Antibody recognition of a Bradyrhizobium muconolactone isomerase domain

The target was a muconolactone isomerase domain-containing protein from Bradyrhizobium. Its site comprised a short loop, the helical stretch that follows, and a nearby strand. All structures and outcomes here are computed predictions, untested by experiment.

Target sequence: MKVIAIGNIGKAPTPEQRQQIMPREVPATLKLYLDGKIEQFWFRQDKPGVVFLMNVESLEQAKATVDALPLVTDGFATYELMQVGPLAPLGMLIQGK

Starting antibody Fv: VH: EVQLQESGAELMKPGASVKISCKATGYNFLSYFLEWIKQRPGHSLEWIGEIFPMVGLAYYNEKVKGKVTFTADASSNTAYMQLSSLTSEDSAVYYCARFTPDRDYWGQGTTLTVSS VL: DIELTQSPATLSVTPGDSVSLSCRASQSVEDILHWYQQKSHESPRLLIKYATELQSGIPSRFSGSGSGTDFTLSINSVETEDFGVYFCQQSLSSPLTFGGGTKLDIK

The two are predicted to dock like this:
């Protein structure tokens, strides 16, 4: 299933905190990408944070996956999850509707 | 061994733009912030800002707003700092650096001279 | 911005003397203050991290003390290779800032 994970940074990490967190956050995120659980990721342009397009088995798995990231466990980030799927009209066009 | 190798000295005219490079070896370039520091002759060190190369996340000193742009090229393990609309105030040595809890790594410095 | 004020601006000593260099912050930087040495035409060299932590390869005659707003770099029995400029730097708050430096000269 596809899930959009919208990341929010509550309290910005200090320079010292980001230097200690990002070396853990980056490998963890890259592993999720290489494992196929994150298909795409973006920086938000409206406020600090990231957006993931996830490919997971369930909404519960999506939540467990993002909640294990260092930015979340260290209290700097939270994620809003939204299950998504193909637009129904596009599926009808492929079927010759 | 961690090394930061900067590009060679630059002699530029006022109003031009220049791009200074910093090639990183001996560590995972994408996984650490890279710092840029300016030192004018006879002056202290001034932090310009930093970039996190994996995602292009940059933090700039407010004093360089609109003057400086950071980029990074993952395929070459190279960070870049572009300075625009050069003036004599931009004449300085520019360092790239990587700060860690245990130690720091510094490039050799790039001397920029802006001659009017 | 957190301003770091170093004193004295210049310190002239004879090799073998012991010296103390001061760094004062405009607001608390906790212990997130670092000391660098810079010799002419060279990149800065980290001496002390987190106010008191002597870096690997740095002689034990160097030491750091202080917290909050007042910090000291001490050099016991200055050697000829110690002449140069010394900077303090804070990394608690963005932007990162450096002090104006103390030049250690031979008398």
């Amino acid at each position: 299933m596809k899930v959009i994970a919208i990341g929010n940074i509550g309290k910005a990490p200090t320079p010292e905190q980001r230097q200690q967190i990002m070396p853990r956050e980056v490998p963890a995120t890259l592993k999720l990408y290489l494992d196929g659980k994150i298909e795409q990721f973006w920086f938000r342009q409206d406020k600090p944070g990231v957006v993931f397009l996830m490919n997971v088995e369930s909404l519960e798995q999506a939540k467990a996956t993002v909640d294990a990231l260092p930015l979340v466990t260290d209290g700097f980030a939270t994620y809003e999850l939204m299950q998504v799927g193909p637009l129904a009209p596009l599926g009808m066009l492929i079927q010759g509707k | 061994e961690v090394q930061l190798q900067e590009s060679g000295a630059e002699l530029m005219k006022p109003g031009a733009s220049v791009k200074i490079s910093c090639k990183a070896t001996g560590y995972n370039f994408l996984s650490y912030f890279l710092e840029w520091i300016k030192q004018r002759p006879g002056h202290s060190l001034e932090w310009i800002g930093e970039i996190f190369p994996m995602v292009g996340l940059a933090y700039y000193n407010e004093k360089v707003k609109g003057k400086v742009t950071f980029t990074a090229d993952a395929s070459s393990n190279t960070a870049y700092m572009q300075l625009s609309s050069l003036t004599s105030e931009d004449s300085a040595v520019y360092y790239c650096a990587r700060f860690t809890p245990d130690r720091d790594y510094w490039g050799q410095g790039t001397t920029l001279t802006v001659s009017s | 911005d957190i301003e770091l004020t170093q004193s004295p601006a210049t310190l002239s000593v004879t090799p073998g003397d012991s010296v103390s260099l001061s760094c004062r912050a405009s607001q608390s930087v906790e212990d997130i203050l670092h000391w660098y040495q810079q010799k002419s035409h060279e990149s800065p060299r980290l001496l002390i991290k987190y106010a008191t932590e002597l870096q690997s390869g740095i002689p034990s005659r160097f030491s750091g003390s202080g917290s909050g707003t007042d910090f000291t770099l001490s050099i016991n029995s200055v050697e000829t290779e110690d002449f140069g400029v010394y900077f303090c730097q804070q990394s608690l708050s963005s932007p990162l800032t450096f002090g104006g430096g103390t030049k250690l000269d031979i008398k």

Numbering runs sequentially along each chain. Binder residues are labelled heavy or light; all others belong to the target. Initially, the light chain met Pro15 and Glu16, while the heavy chain formed a salt bridge with Arg18 and covered the nonpolar Met22, Pro23, Val26 and Phe43.

1. Heavy tyrosine 32 to arginine, heavy phenylalanine 52 to tryptophan and light serine 94 to glutamate brought a large predicted loss of binding. The original rings had rested on Pro23, Met22 and Val26. Added charge or bulk may have disturbed this nonpolar patch, but the variant had no reliable pose to show it.

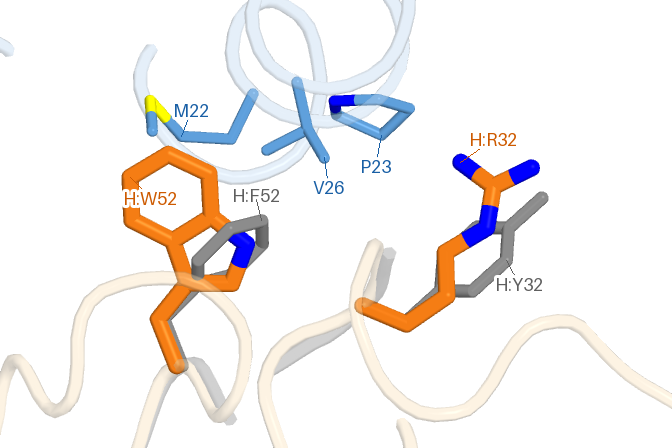
Heavy Phe52 to Trp and Tyr32 to Arg overlaid on the earlier pose, with old side chains gray, new ones orange, and target Met22, Pro23 and Val26 blue. In every panel, a dashed line is a polar contact in that particular model; the description keeps to bonds found in a majority of the models.

2. Heavy serine 31 to leucine and heavy tyrosine 59 to aspartate amounted to a predicted gain. The serine had only grazed Pro23, whereas leucine lay against Val26, plausibly burying more nonpolar surface. Position 59 lost its contact with Arg18, and the pose shifted, bringing heavy Tyr32 and Phe33 to Gln19. Both edits were carried forward.

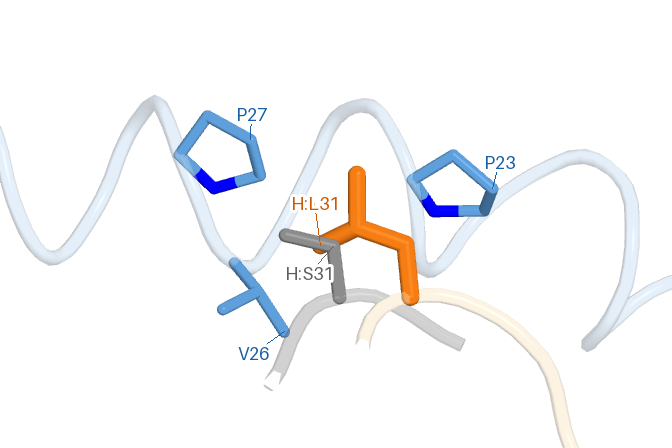
Heavy Ser31 to Leu, with target Pro23, Val26 and Pro27.

3. Heavy phenylalanine 52 to leucine and heavy phenylalanine 99 to glutamate left the modelled hold far looser than in the best design so far. The first ring had covered Met22 and Val26; the second residue had hydrogen-bonded to Gln19 through its backbone. No dependable pose emerged, although lost packing or a charge near Glu16 could have contributed.

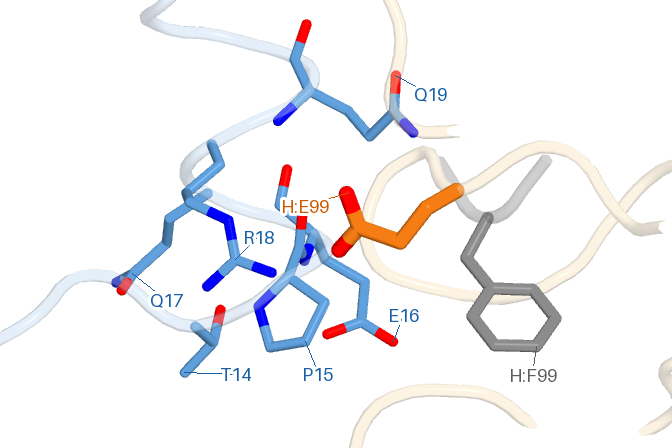
Heavy Phe99 to Glu overlaid on the earlier pose, with target Glu16, Arg18 and Gln19.

4. Under light tyrosine 50 to glutamate and light leucine 96 to histidine, predicted affinity fell sharply. The tyrosine had skirted Glu16 and the leucine had pressed on Pro15. The variant could not be placed with confidence; an acid facing Glu16 and a polar ring facing proline were both plausible liabilities.

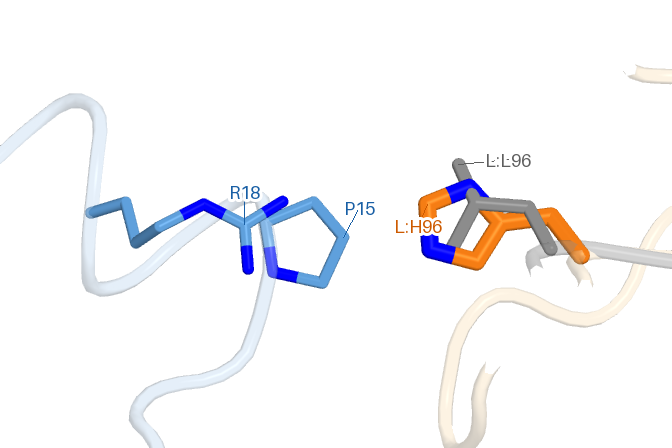
Light Leu96 to His, with target Pro15 and Arg18.

5. With heavy leucine 31 to methionine and light serine 91 to aspartate, the antibody was predicted to bind much more loosely. The leucine had met Val26, while the serine had touched Pro15 and hydrogen-bonded to Glu16. Aspartate would exchange a hydrogen-bond donor for a repelling charge, though no trustworthy pose confirmed this.

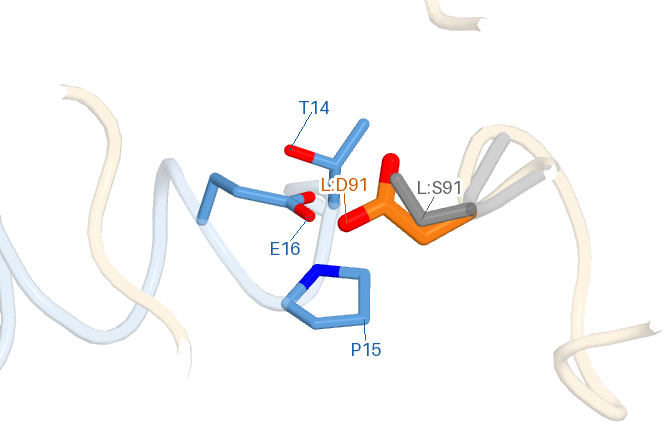
Light Ser91 to Asp overlaid on the earlier pose, with target Thr14, Pro15 and Glu16.

6. For heavy threonine 100 to lysine and heavy proline 101 to aspartate, the computed verdict was a loss. Lysine found no stable partner where threonine had brushed Glu16 and Gln19. Aspartate replaced proline's packing against Glu16 with a nearby like charge, a possible cost.

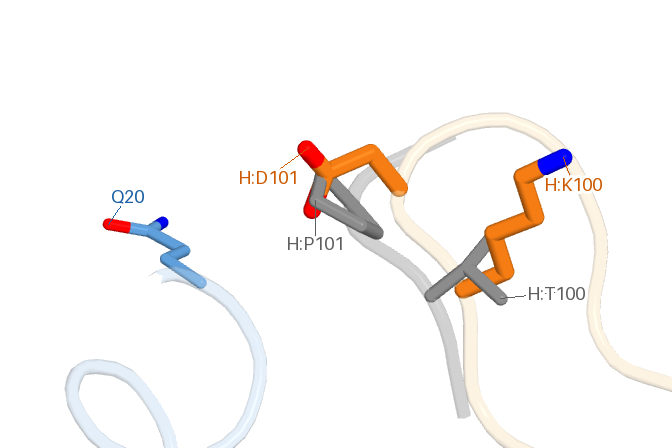
Heavy Pro101 to Asp and Thr100 to Lys, with the old binder overlaid on the new pose near target Gln20.

7. Heavy aspartate 104 to leucine and light leucine 92 to asparagine also registered as a predicted loss. Heavy position 104 stayed clear of the target, and light position 92 still only grazed Thr14. However, light Lys49 lost its salt bridge with Glu16, suggesting an indirect effect.

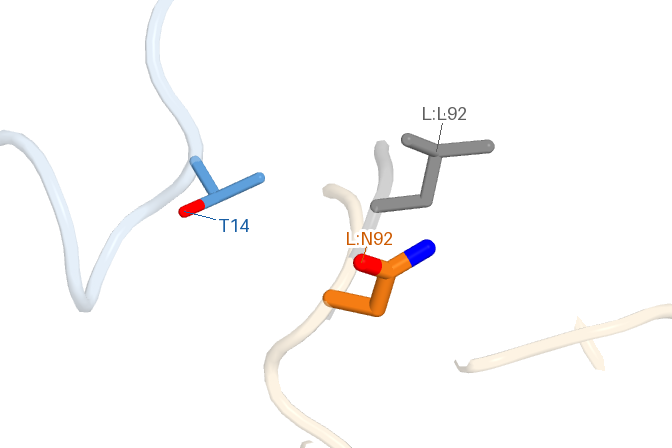
Light Leu92 to Asn, with target Thr14.

8. Heavy glutamate 50 to glutamine and light serine 91 to phenylalanine loosened the modelled grip. Glutamine reduced the Arg18 salt bridge to a hydrogen bond, and phenylalanine kept the Pro15 contact but gave up the bond to Glu16. Heavy Asp59 and light Tyr50 picked up these charged partners, apparently without compensating fully.

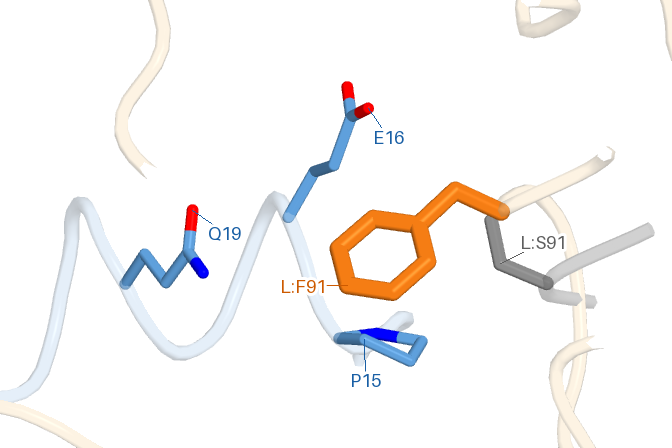
Light Ser91 to Phe, with target Pro15, Glu16 and Gln19.

9. Under heavy leucine 31 to methionine, tyrosine 32 to aspartate and proline 101 to aspartate, expected affinity went down. Methionine met Pro27 instead of Val26, while the aspartates surrendered packing on Gln19, Pro23 and Glu16. Since a pose survived with heavy Met31, light Asp91 became the likelier source of trouble in trial 5.

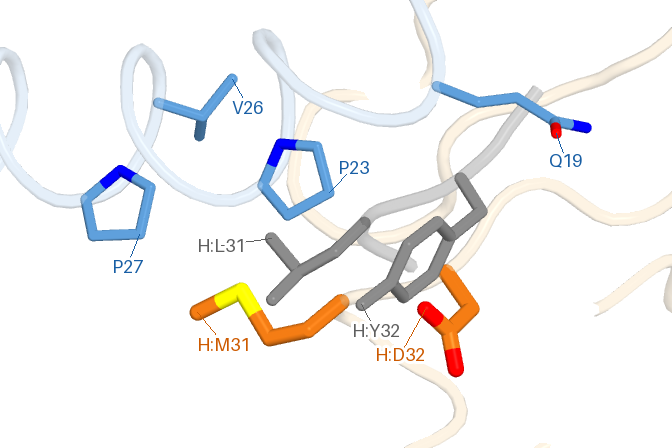
Heavy Leu31 to Met and Tyr32 to Asp, with target Gln19, Pro23, Val26 and Pro27.

10. Once heavy aspartate 59 to tyrosine, light leucine 92 to asparagine and light serine 94 to aspartate were introduced, predicted binding tightened. The restored tyrosine lay against Arg18. Light Asp94, where serine had made no lasting contact, touched Pro15 and formed a second salt bridge to Arg18; light Asn92 remained peripheral. The pose shifted, and heavy Glu35 hydrogen-bonded to Gln19. Enclosing the arginine with a ring and two acids plausibly helped. All three edits were kept.

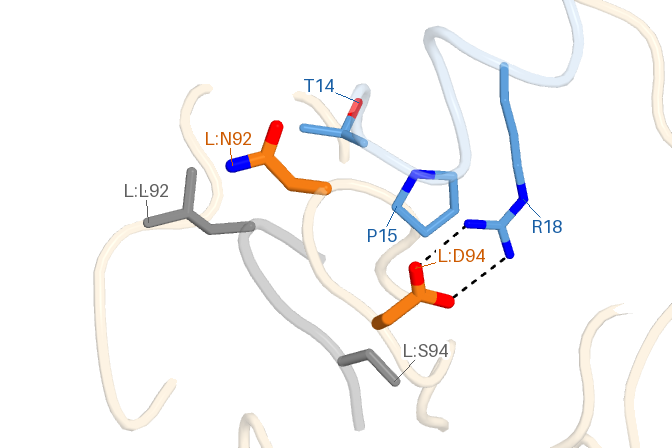
Light Ser94 to Asp and Leu92 to Asn, with target Thr14, Pro15 and Arg18.

11. Heavy proline 101 to aspartate, light glutamine 55 to glutamate and light serine 91 to glycine proved roughly neutral in the prediction. Aspartate traded packing on Gln20 for an unfavorable approach to Glu16, and light position 55 stayed out of contact. Glycine lost serine's side-chain bond to Glu16 but retained the backbone one, and light His34 gained a bond there. These effects may have cancelled, and the edits were not retained.

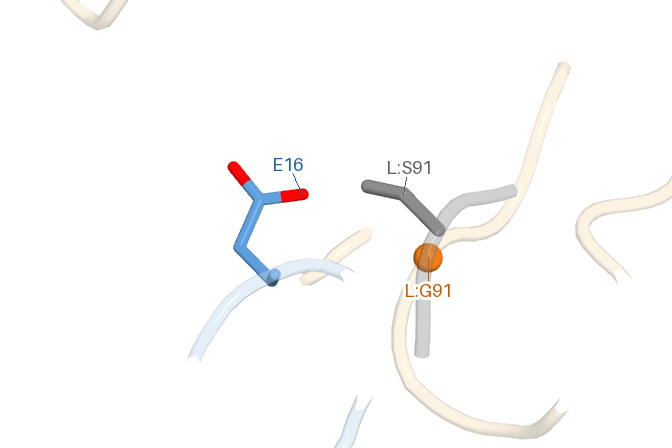
Light Ser91 to Gly, with target Glu16.

12. Heavy phenylalanine 33 to methionine and light asparagine 92 to tyrosine represented a large predicted loss. The phenylalanine had spanned Arg18, Gln19 and Met22, whereas methionine reached only Gln19. Light position 92 remained marginal, making the missing ring the likelier cause.

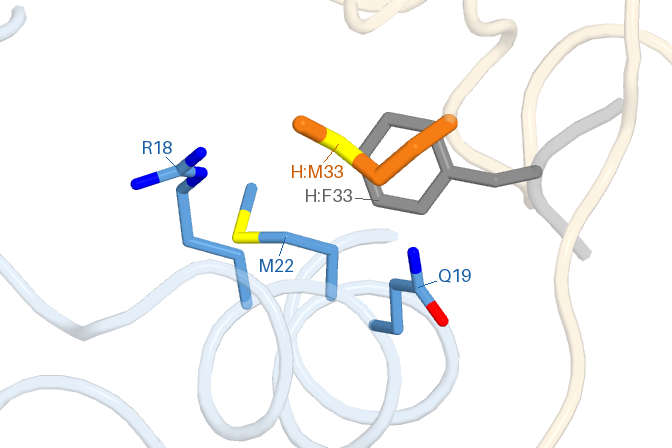
Heavy Phe33 to Met, with target Arg18, Gln19 and Met22.

13. Light serine 91 to glycine and light leucine 96 to isoleucine left the computed hold tighter than in the best design so far. Glycine again kept only the backbone bond to Glu16, and isoleucine sat on Pro15 as leucine had. A closer fit was possible, but the contacts did not explain the gain. Both edits were carried forward.

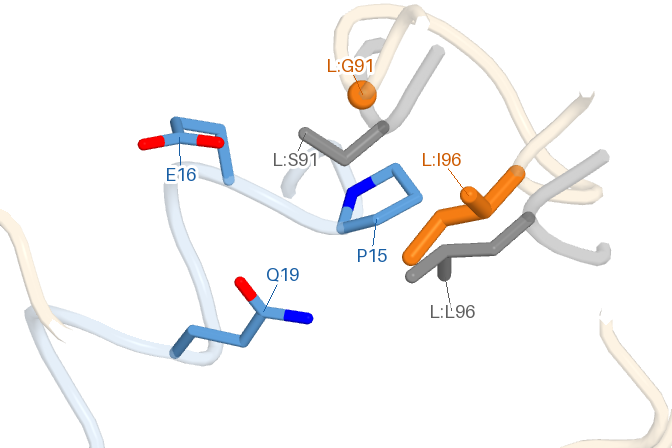
Light Ser91 to Gly and Leu96 to Ile, with target Pro15, Glu16 and Gln19.

14. Under light asparagine 92 to valine and light aspartate 94 to tyrosine, predicted affinity dropped steeply. Valine, like asparagine, hardly met the target. Tyrosine touched Pro15 and hydrogen-bonded to Arg18, but the salt bridge disappeared, and heavy Val55 left Phe43. Charge pairing seemed to matter more here than added bulk.

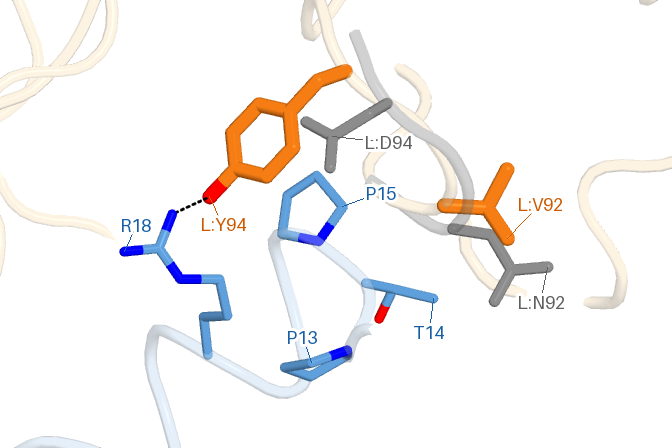
Light Asp94 to Tyr and Asn92 to Val, with target Thr14, Pro15 and Arg18.

15. With heavy glutamate 50 to valine, phenylalanine 52 to methionine and phenylalanine 99 to leucine, modelled binding became far weaker. Valine touched Arg18 but could reproduce neither the salt bridge nor the hydrogen bond to Gln19. Methionine kept Met22 and Val26 but lost Pro23. The pose shifted, and leucine's backbone bond to Gln19 apparently could not offset these losses.

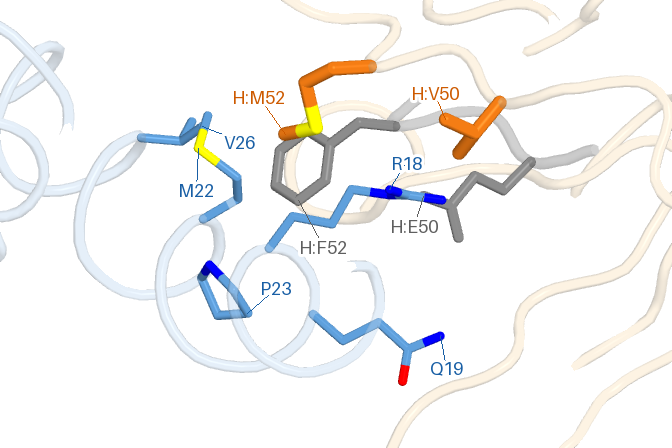
Heavy Phe52 to Met and Glu50 to Val, with target Arg18, Gln19, Met22, Pro23 and Val26.

16. For heavy glycine 56 to serine and light serine 93 to glycine, the computed verdict was little change. The heavy position made no persistent contact before or after, and the light one only skimmed Pro15. Neither edit was kept.

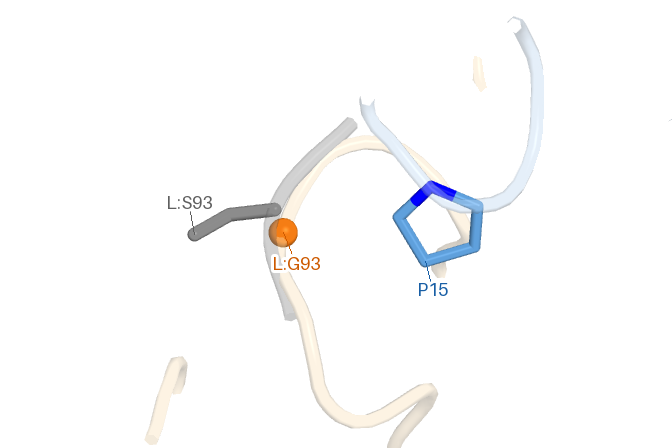
Light Ser93 to Gly, with target Pro15.

17. Heavy leucine 31 to valine and heavy phenylalanine 33 to histidine added up to a large predicted loss. Leucine had by now settled against Pro27, whereas the shorter valine only brushed Pro23. Histidine retained Gln19 and Met22 but lost Arg18, again suggesting that this position needed a broad nonpolar ring.

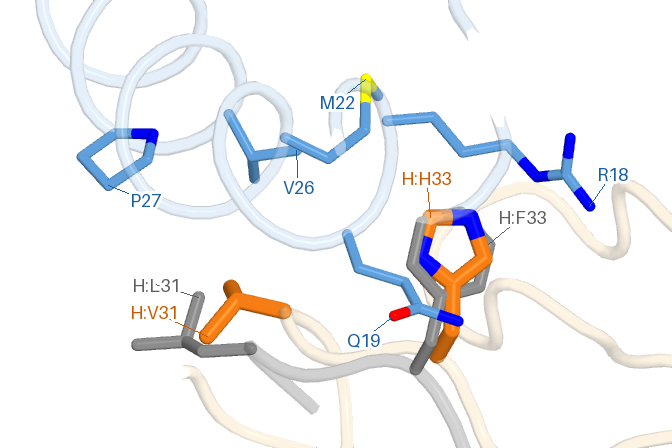
Heavy Phe33 to His and Leu31 to Val, with target Arg18, Gln19, Met22 and Pro27.

18. Heavy phenylalanine 52 to tyrosine and light isoleucine 32 to leucine left the predicted hold looser. Both kept their partners, yet heavy Leu31 lost Pro27, heavy Val55 lost Phe43, and light Tyr50 stopped packing against Glu16. Small changes in shape may have displaced these other contacts.

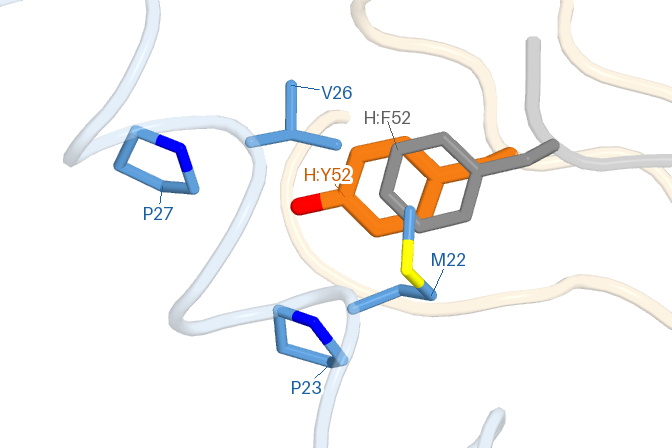
Heavy Phe52 to Tyr, with target Met22, Pro23, Val26 and Pro27.

The best design overall came from trial 13, carrying heavy Leu31 and light Gly91, Asn92, Asp94 and Ile96. It was predicted to bind far better than the start, with moderate confidence in its interface.

Final sequence: VH: EVQLQESGAELMKPGASVKISCKATGYNFLLYFLEWIKQRPGHSLEWIGEIFPMVGLAYYNEKVKGKVTFTADASSNTAYMQLSSLTSEDSAVYYCARFTPDRDYWGQGTTLTVSS VL: DIELTQSPATLSVTPGDSVSLSCRASQSVEDILHWYQQKSHESPRLLIKYATELQSGIPSRFSGSGSGTDFTLSINSVETEDFGVYFCQQGNSDPITFGGGTKLDIK

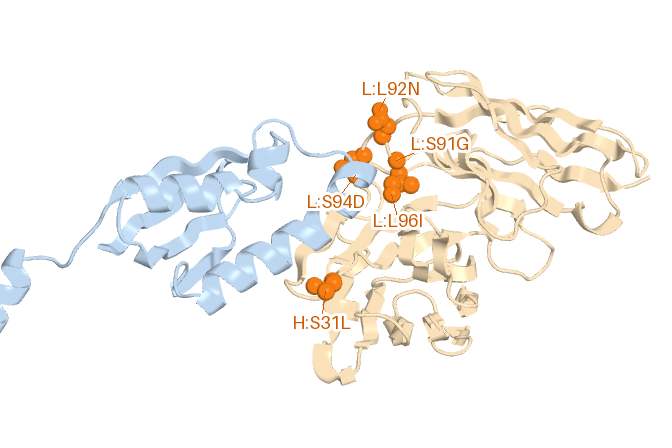
The final complex, with the target pale blue, the binder pale orange, and side chains that differ from the start as orange spheres.

Because edits came in groups, individual preferences remain inferences. The predictions favored surrounding Arg18 with acids at heavy 50 and light 94 and aromatic rings at heavy 33 and 59. Along Met22, Pro23, Val26, Pro27 and Phe43, they favored nonpolar cover: leucine at heavy 31, tyrosine at heavy 32 and phenylalanine at heavy 52, supported by heavy Met54, Val55 and Leu57. Pro15 suited a branched nonpolar residue at light 96. Glu16 suited hydrogen-bond donors, supplied by light His34, light Tyr50 and the backbone of light Gly91, while heavy Glu35 and Glu50 engaged Gln19.

The predictions argued against placing acids beside Glu16, removing either salt bridge to Arg18, or replacing heavy Phe33 or Phe52, even with similar side chains.